Mutations in a nanobody modelled against a Nostoc ribbon-helix-helix protein

Target, a ribbon-helix-helix CopG domain-containing protein from Nostoc (possibly one domain of it): MKSKESISYNTDPATMSSAVIAATAMGVSIEEIVRRAIREFASSLQSETRNCKEGRSKATTVYIYDEPTKRILQDTVTRTHLTKSTVVHKCLKKYLECYKLQIKQELEMLKDRLDRAAEVLAA

Starting binder, a 122-residue nanobody (VHH): QVQLQESGGGLVQAGGSLRLSCAASGTISDILAYGWYRQAPGKERELVASILITGTTNYADSVKGRFTISRDNAKNTVYLQMNSLKPEDTAVYYCAVATLDSDDPDSFFDYWGQGTQVTVSS

Structure prediction before any mutation:
Amino acid sequence: MKSKESISYNTDPATMSSAVIAATAMGVSIEEIVRRAIREFASSLQSETRNCKEGRSKATTVYIYDEPTKRILQDTVTRTHLTKSTVVHKCLKKYLECYKLQIKQELEMLKDRLDRAAEVLAA
Amino acid sequence: QVQLQESGGGLVQAGGSLRLSCAASGTISDILAYGWYRQAPGKERELVASILITGTTNYADSVKGRFTISRDNAKNTVYLQMNSLKPEDTAVYYCAVATLDSDDPDSFFDYWGQGTQVTVSS
């Protein structure tokens, strides 16, 4: 069993609410959404002057088990001088923006599957 | 184009109850989700409750057990029953709807109401 890494991060309530919806629509945990976001978008992040937590009042924790994601996160921190919390927040925000339509489509398809299952059980 | 109209806000003493309603009208494709958001002065807008097309509900931790979201699909109306109200619940409450047809890059929800004031006195 690989050791897990606990990462506390801050985000804004709107981003967190969207992440919860995305996790539900996709049938995965919020931790999986965050992992996907880091793996896809961390490389696109750029250096900024200083991290500002204004508006990021929702603190939460994610556990990362896989070495590729841990490595990407640390490399991004080193490259950009952002904190881990800021990297996670920015990646999560990019993921939710990029996949907004797909998340909506998955919700619609999930509803269709649930309706079909309900019809079979009632037969 | 979806138009949202909230109602049911007002002034209530702590411990009291209010029921918010929001009716959606206009050219409506399937509504994928309803949400209730709130914003207090000097604070960011936060999700209070949501109900997805699947029936799945989600609540902010601060309102769990006190607030209940429900919907009437025949009327394209979402409700928020707010019980055991606290002064901290004072805010403008916004109804929101997500569909497939519009995008706001900062939000899953595409259409928003004008808001209704809820004020809880101590």

The site was largely helical and drew on two stretches of the target. One, from Pro13 to Thr24, was uncharged and included Ser17, Val20 and Ile21. The other, from Glu97 to Leu114, mixed leucines with charged residues such as Lys100, Lys104, Glu108 and Lys111. In the starting design, the binder's framework met the first stretch, CDR1 met the second, and CDR2 and CDR3 touched both. Residues are numbered sequentially along each chain, not by an antibody scheme. All structures and outcomes below were computed rather than measured. Each candidate was built on the current lead, initially the starting design, and compared with it.

(1) Phe109Val was predicted to underperform the current lead by a wide margin. In CDR3, Phe109 had rested against target Ile21, whereas the valine variant could not be placed on the target with confidence. Valine is also hydrophobic but much shorter, so the ring may have been needed to reach Ile21 or to support the loop. Phe109 was retained.

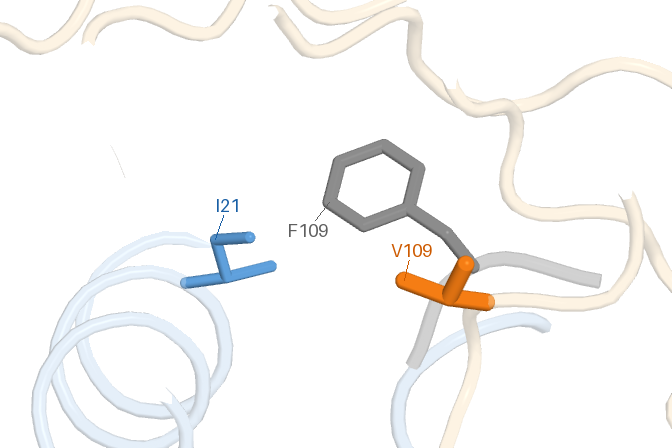
Binder Phe109Val near target Ile21, with the variant laid onto the earlier design's pose; in close-ups the old side chain is gray, the new one orange and target residues blue. Each close-up shows one of several predicted models, with close polar atoms joined by dashes; a bond that most other predictions lack is treated as absent in the text.

(2) Thr54Val + Pro105Ser gave what was likely a better binder in the model. In CDR2, Val54 lay against the same target residues as threonine had: Leu110, Lys111 and Leu114. Exchanging a hydroxyl for a methyl preserved the shape and plausibly suited this leucine-rich patch. In CDR3, Pro105 had only grazed target Glu97 and Lys100, while Ser105 formed a backbone hydrogen bond to Lys100. Binder Asp104 lost its backbone hydrogen bond to that lysine, and Asp110 its salt bridge. The two contributions could not be separated, and both mutations were carried forward.

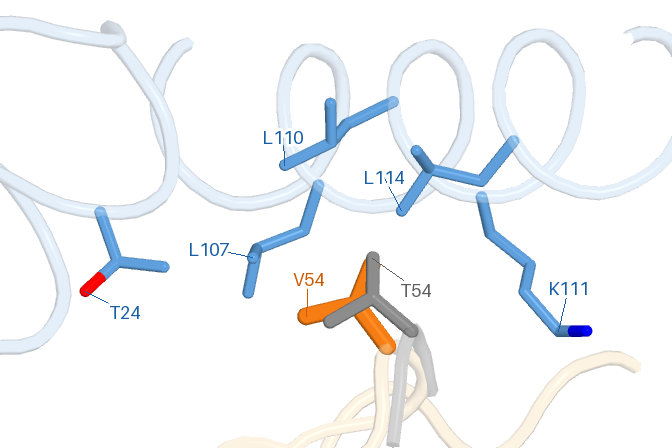
Binder Thr54Val with target Thr24, Leu107, Leu110, Lys111 and Leu114.

(3) The computed effect of Leu32Phe on binding was detrimental. Leu32, in CDR1, had packed against target Lys104 and Glu108. The phenylalanine contacted Ile21 and Leu107 instead, and the binder shifted on the target. Some new contacts appeared, but binder Val54 left target Lys111, and Thr99 lost its backbone hydrogen bond to Lys104. The ring apparently could not be accommodated without disturbing the wider interface, and leucine was kept.

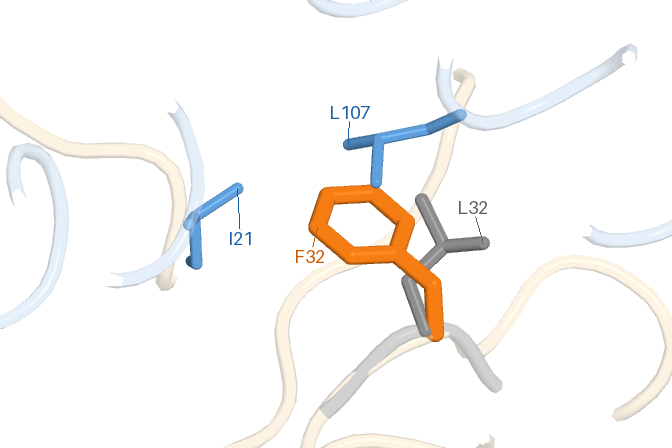
Binder Leu32Phe with target Ile21 and Leu107, the old binder laid onto the new pose.

(4) Modelling placed Val54Tyr below the current lead. The tyrosine still met target Lys111 and Leu114 but no longer touched Leu110. Small gains elsewhere, including contact between binder Leu32 and target Leu107, did not compensate. A large, flat side chain probably fitted this patch less closely than the compact valine, which remained.

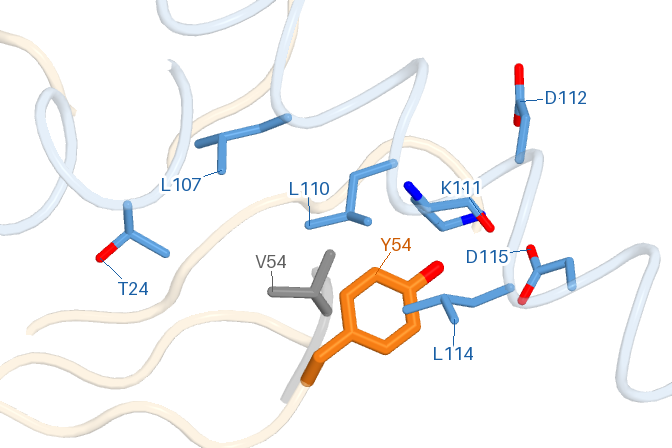
Binder Val54Tyr with target residues including Leu107, Leu110, Lys111 and Leu114.

(5) Asp30Ser + Val54Phe was predicted to weaken binding. Ser30 removed a CDR1 negative charge from beside target Glu108, a reasonable change electrostatically, but made no persistent contact itself. Phe54 kept target Leu110 and Leu114 and lost Lys111. A poor aromatic fit at position 54 would agree with candidate 4, although neither mutation was tested alone. Both were dropped.

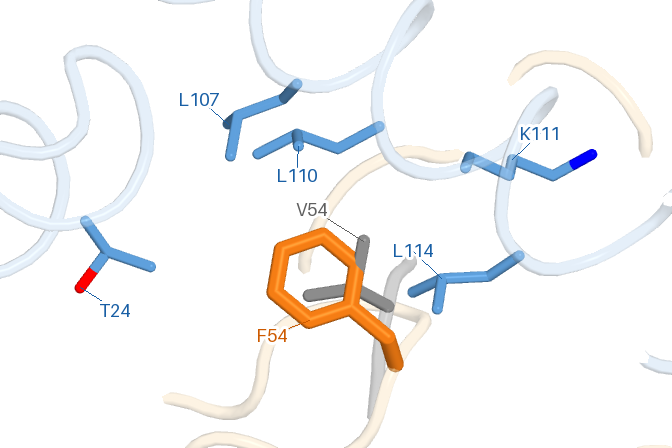
Binder Val54Phe with target Thr24, Leu107, Leu110, Lys111 and Leu114.

(6) Against the current lead, Ala98Pro lost on predicted affinity. At the start of CDR3, proline packed against target Lys104, which alanine had scarcely reached. Binder Asp30 traded its proximity to target Glu108 for a salt bridge with Lys111, and Phe108 gained Ile103, while Leu100 lost Gln105. These mostly favorable changes did not explain the result. Proline restricts the backbone and lacks an amide hydrogen, so it may have strained the base of the loop. Ala98 stayed.

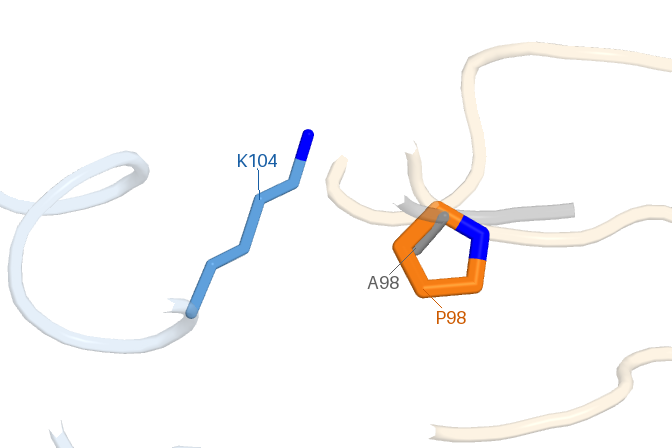
Binder Ala98Pro with target Lys104.

(7) Val54Leu fell far short of the current lead in the predictions. Valine's packing against target Leu110, Lys111 and Leu114 gave way to a complex with no reliable binding geometry. Leucine is only one carbon larger, but it branches farther from the backbone. Shape therefore seemed to matter more here than hydrophobicity alone, though the size of the loss was unexplained. The mutation was discarded.

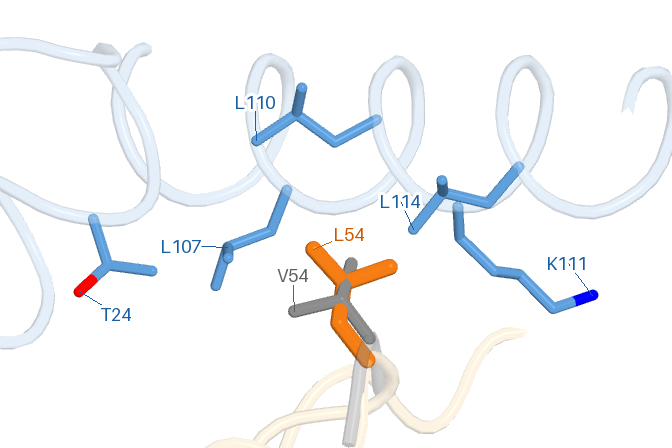
Binder Val54Leu with target Thr24, Leu107, Leu110, Lys111 and Leu114.

(8) Phe108Arg gave a far poorer predicted binder. Phe108, in CDR3, had bridged the two target stretches, packing against Ile21 and Lys104 and making a backbone hydrogen bond to the latter. With arginine, the model found no dependable arrangement of the complex. A positive charge was presumably ill suited to a place between a hydrophobic side chain and a lysine. Phe108 was retained.

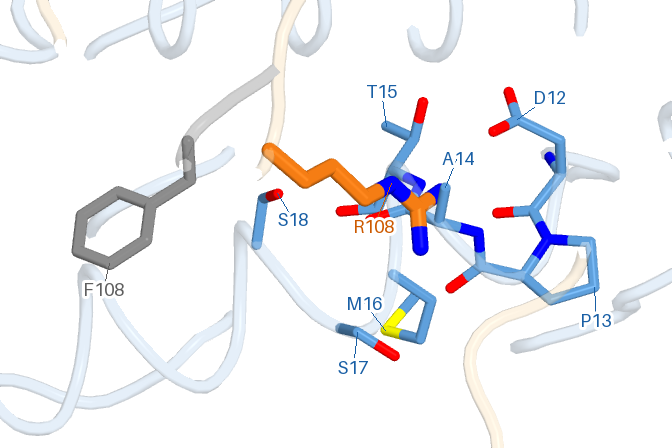
Binder Phe108Arg, with the variant laid onto the earlier design's pose and target Asp12 through Ser18 drawn.

(9) The modelled effect of Asn58Tyr on binding was favorable. Binder Asn58, in CDR2, had made only glancing contact with target Val20. The tyrosine lay against Pro13, Met16 and Ser17, an uncharged helical surface that an aromatic ring could plausibly cover much better. Framework Leu47 moved from target Ser17 to Pro13 and Ala14, binder Leu32 gained Leu107, and Asp30 was no longer close to Glu108. This candidate became the current lead.

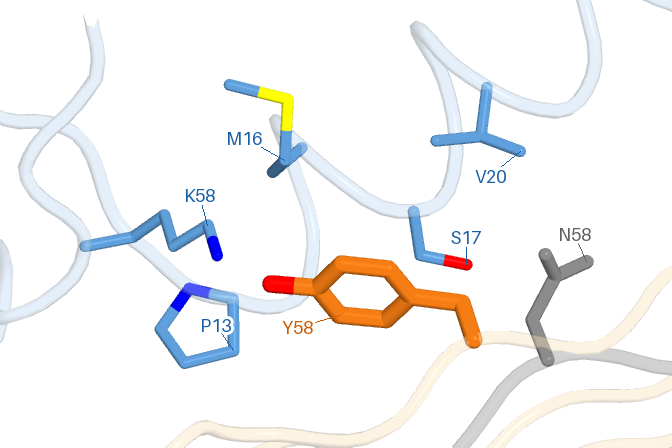
Binder Asn58Tyr with target Pro13, Met16, Ser17, Val20 and Lys58.

(10) Leu52Met + Thr99Tyr was ranked by the model beneath the current lead. In CDR2, Met52 kept leucine's contacts with target Ile21, Thr24 and Leu107 and added Val20. In CDR3, Tyr99 preserved the backbone hydrogen bond to target Lys104, but its ring added no contact. Binder Val54 also reached Leu107. The contacts did not account for the decline, which could not be assigned to either mutation. Neither was kept.

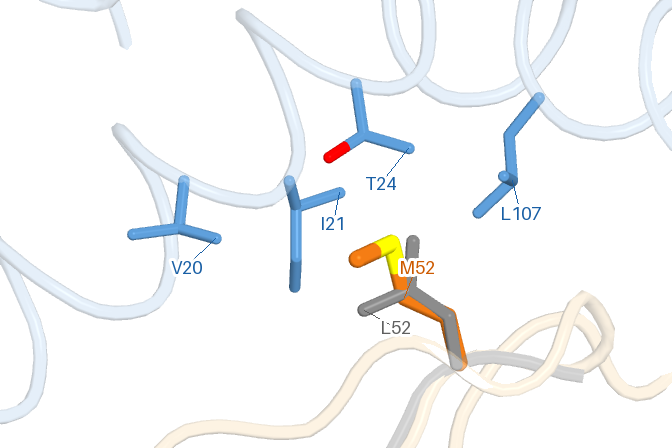
Binder Leu52Met with target Val20, Ile21, Thr24 and Leu107.

(11) In the computational screen, Tyr58Glu was expected to weaken binding. Glutamate gave up target Pro13, Met16 and Ser17 and touched only Val20. The accompanying changes of candidate 9 were also reversed, with binder Leu47 returning to target Ser17 and Asp30 again approaching Glu108. Although target Lys58 lay in the vicinity, the glutamate formed no salt bridge. This supported the inference that the position benefited from a broad, uncharged side chain, and tyrosine remained.

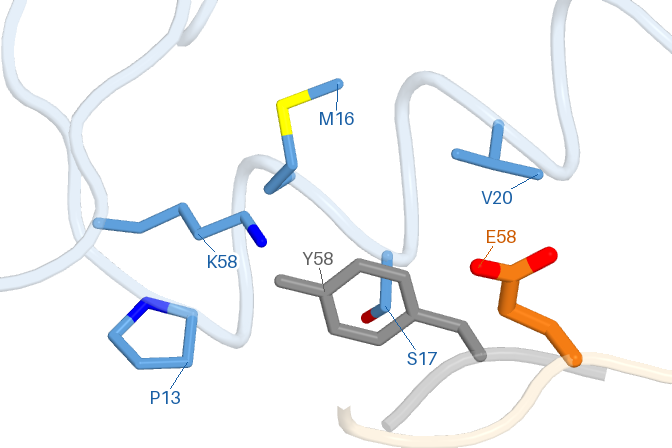
Binder Tyr58Glu with target Pro13, Met16, Ser17, Val20 and Lys58.

(12) Relative to the current lead, Leu32Ala lost heavily on computed affinity. Leucine had by then been touching target Lys104, Leu107 and Glu108, and its truncation left the binder without a well-defined position on the target. Together with candidate 3, this suggested a size preference, with alanine too small to fill the space and phenylalanine too bulky. Leu32 was again retained.

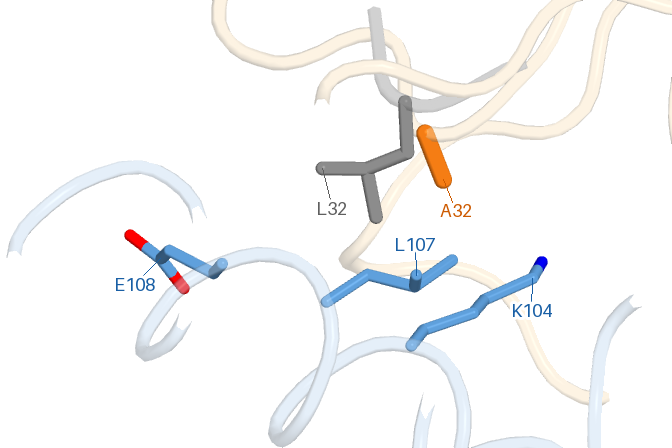
Binder Leu32Ala with target Lys104, Leu107 and Glu108.

(13) Leu52Gln was predicted to outperform the current lead. Glutamine kept the packing against target Ile21 and Thr24, gave up Leu107 and added a hydrogen bond to Thr24. Binder Val54 picked up Leu107, although Leu32 lost it. The salt bridge from binder Asp61 to target Lys58 also disappeared, and Asp30 again neared Glu108. The gain probably came from pairing an amide with the threonine, a side-chain interaction that leucine could not offer and methionine had not made. Gln52 was carried forward.

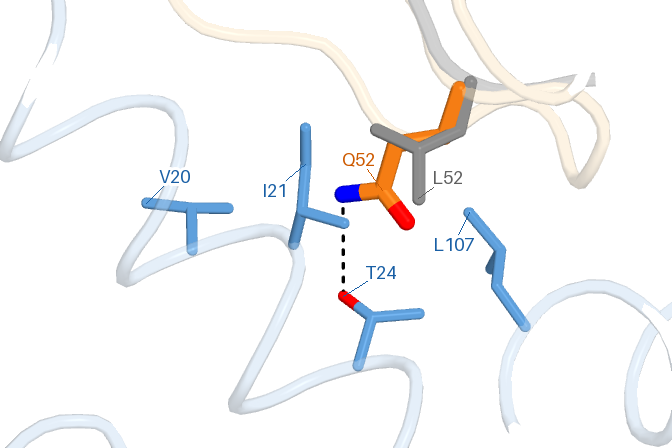
Binder Leu52Gln with target Val20, Ile21, Thr24 and Leu107.

(14) Thr99Ser + Ser107Gln gave a much poorer binder in the model. These CDR3 residues had made backbone hydrogen bonds, Thr99 to target Lys104 and Ser107 to Lys100. The double mutant could not be confidently positioned. Because backbone bonds depend on loop shape, either the lost methyl or the longer glutamine might have altered the conformation, but the cause was not isolated. Both mutations were rejected.

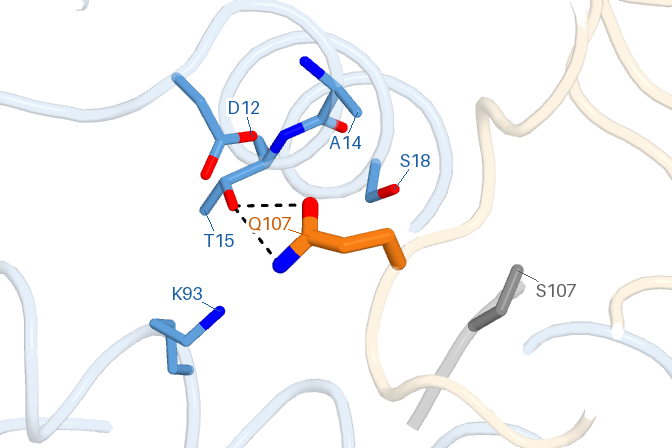
Binder Ser107Gln with target Asp12, Ala14, Thr15, Ser18 and Lys93.

(15) The predicted effect of Val54Ala was unfavorable. Valine had contacted target Leu107, Leu110, Lys111 and Leu114, of which alanine kept only Leu110. Binder Leu32 and Gln52 took up contact with Leu107, but Gln52 lost its hydrogen bond to Thr24. Alanine appeared to underfill a patch that the larger residues had also fitted poorly, and valine stayed.

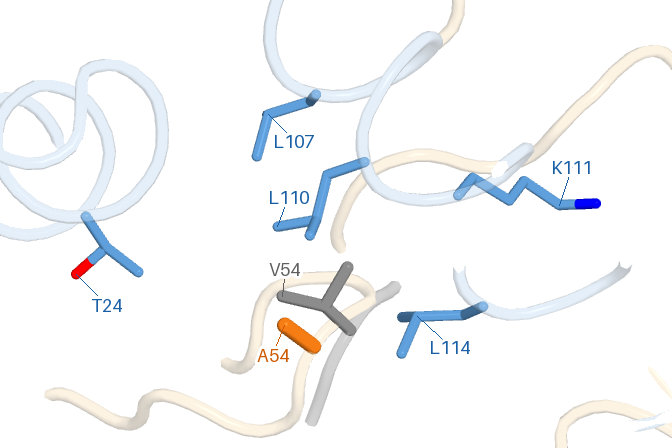
Binder Val54Ala with target Thr24, Leu107, Leu110, Lys111 and Leu114.

(16) Modelling put Ser102Asn roughly level with the current lead. Ser102, in CDR3, had hydrogen-bonded to target Lys104, whereas asparagine made no lasting contact. That bond seemingly contributed little, perhaps because several other binder residues already engaged the same lysine. The lead was unchanged.

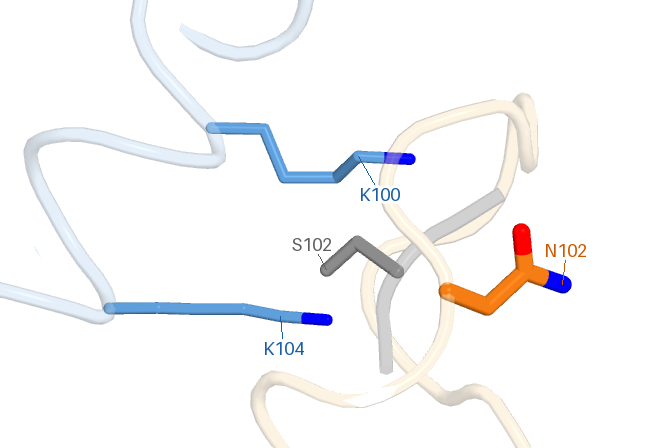
Binder Ser102Asn with target Lys100 and Lys104.

The best design overall was candidate 13, carrying Leu52Gln + Thr54Val + Asn58Tyr + Pro105Ser. It was predicted to bind far better than the starting design, and its interface was modelled with confidence.

Final sequence: QVQLQESGGGLVQAGGSLRLSCAASGTISDILAYGWYRQAPGKERELVASIQIVGTTYYADSVKGRFTISRDNAKNTVYLQMNSLKPEDTAVYYCAVATLDSDDSDSFFDYWGQGTQVTVSS

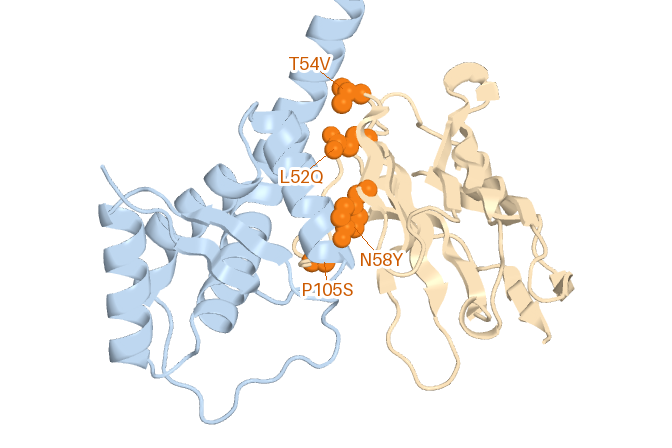
The whole final complex, with the target in pale blue, the binder in pale orange and side chains that differ from the start as orange spheres.

For this target, the predictions favored close shape matching in CDR2. Binder position 58 did best with tyrosine over target Pro13, Met16 and Ser17, and position 52 with a glutamine that both packed against Ile21 and hydrogen-bonded to Thr24. Position 54 suited a compact, beta-branched valine against target Leu107, Leu110, Lys111 and Leu114. In CDR1, a medium-sized leucine at position 32 was preferred beside target Lys104 and Glu108.

In CDR3, the predictions favored keeping Phe108 and Phe109, both of which met target Ile21 in the starting design. They were also consistent with preserving the loop shape that let binder Thr99, Ser105, Ser107 and Phe108 make backbone hydrogen bonds to target Lys100 and Lys104, while position 102 tolerated asparagine. The changes to avoid, by these models, were charge at binder positions 58 and 108, a larger or smaller side chain at 32 and 54, valine at 109 and proline at 98. Added contacts or relief of a like-charge pair did not by themselves ensure better predicted binding.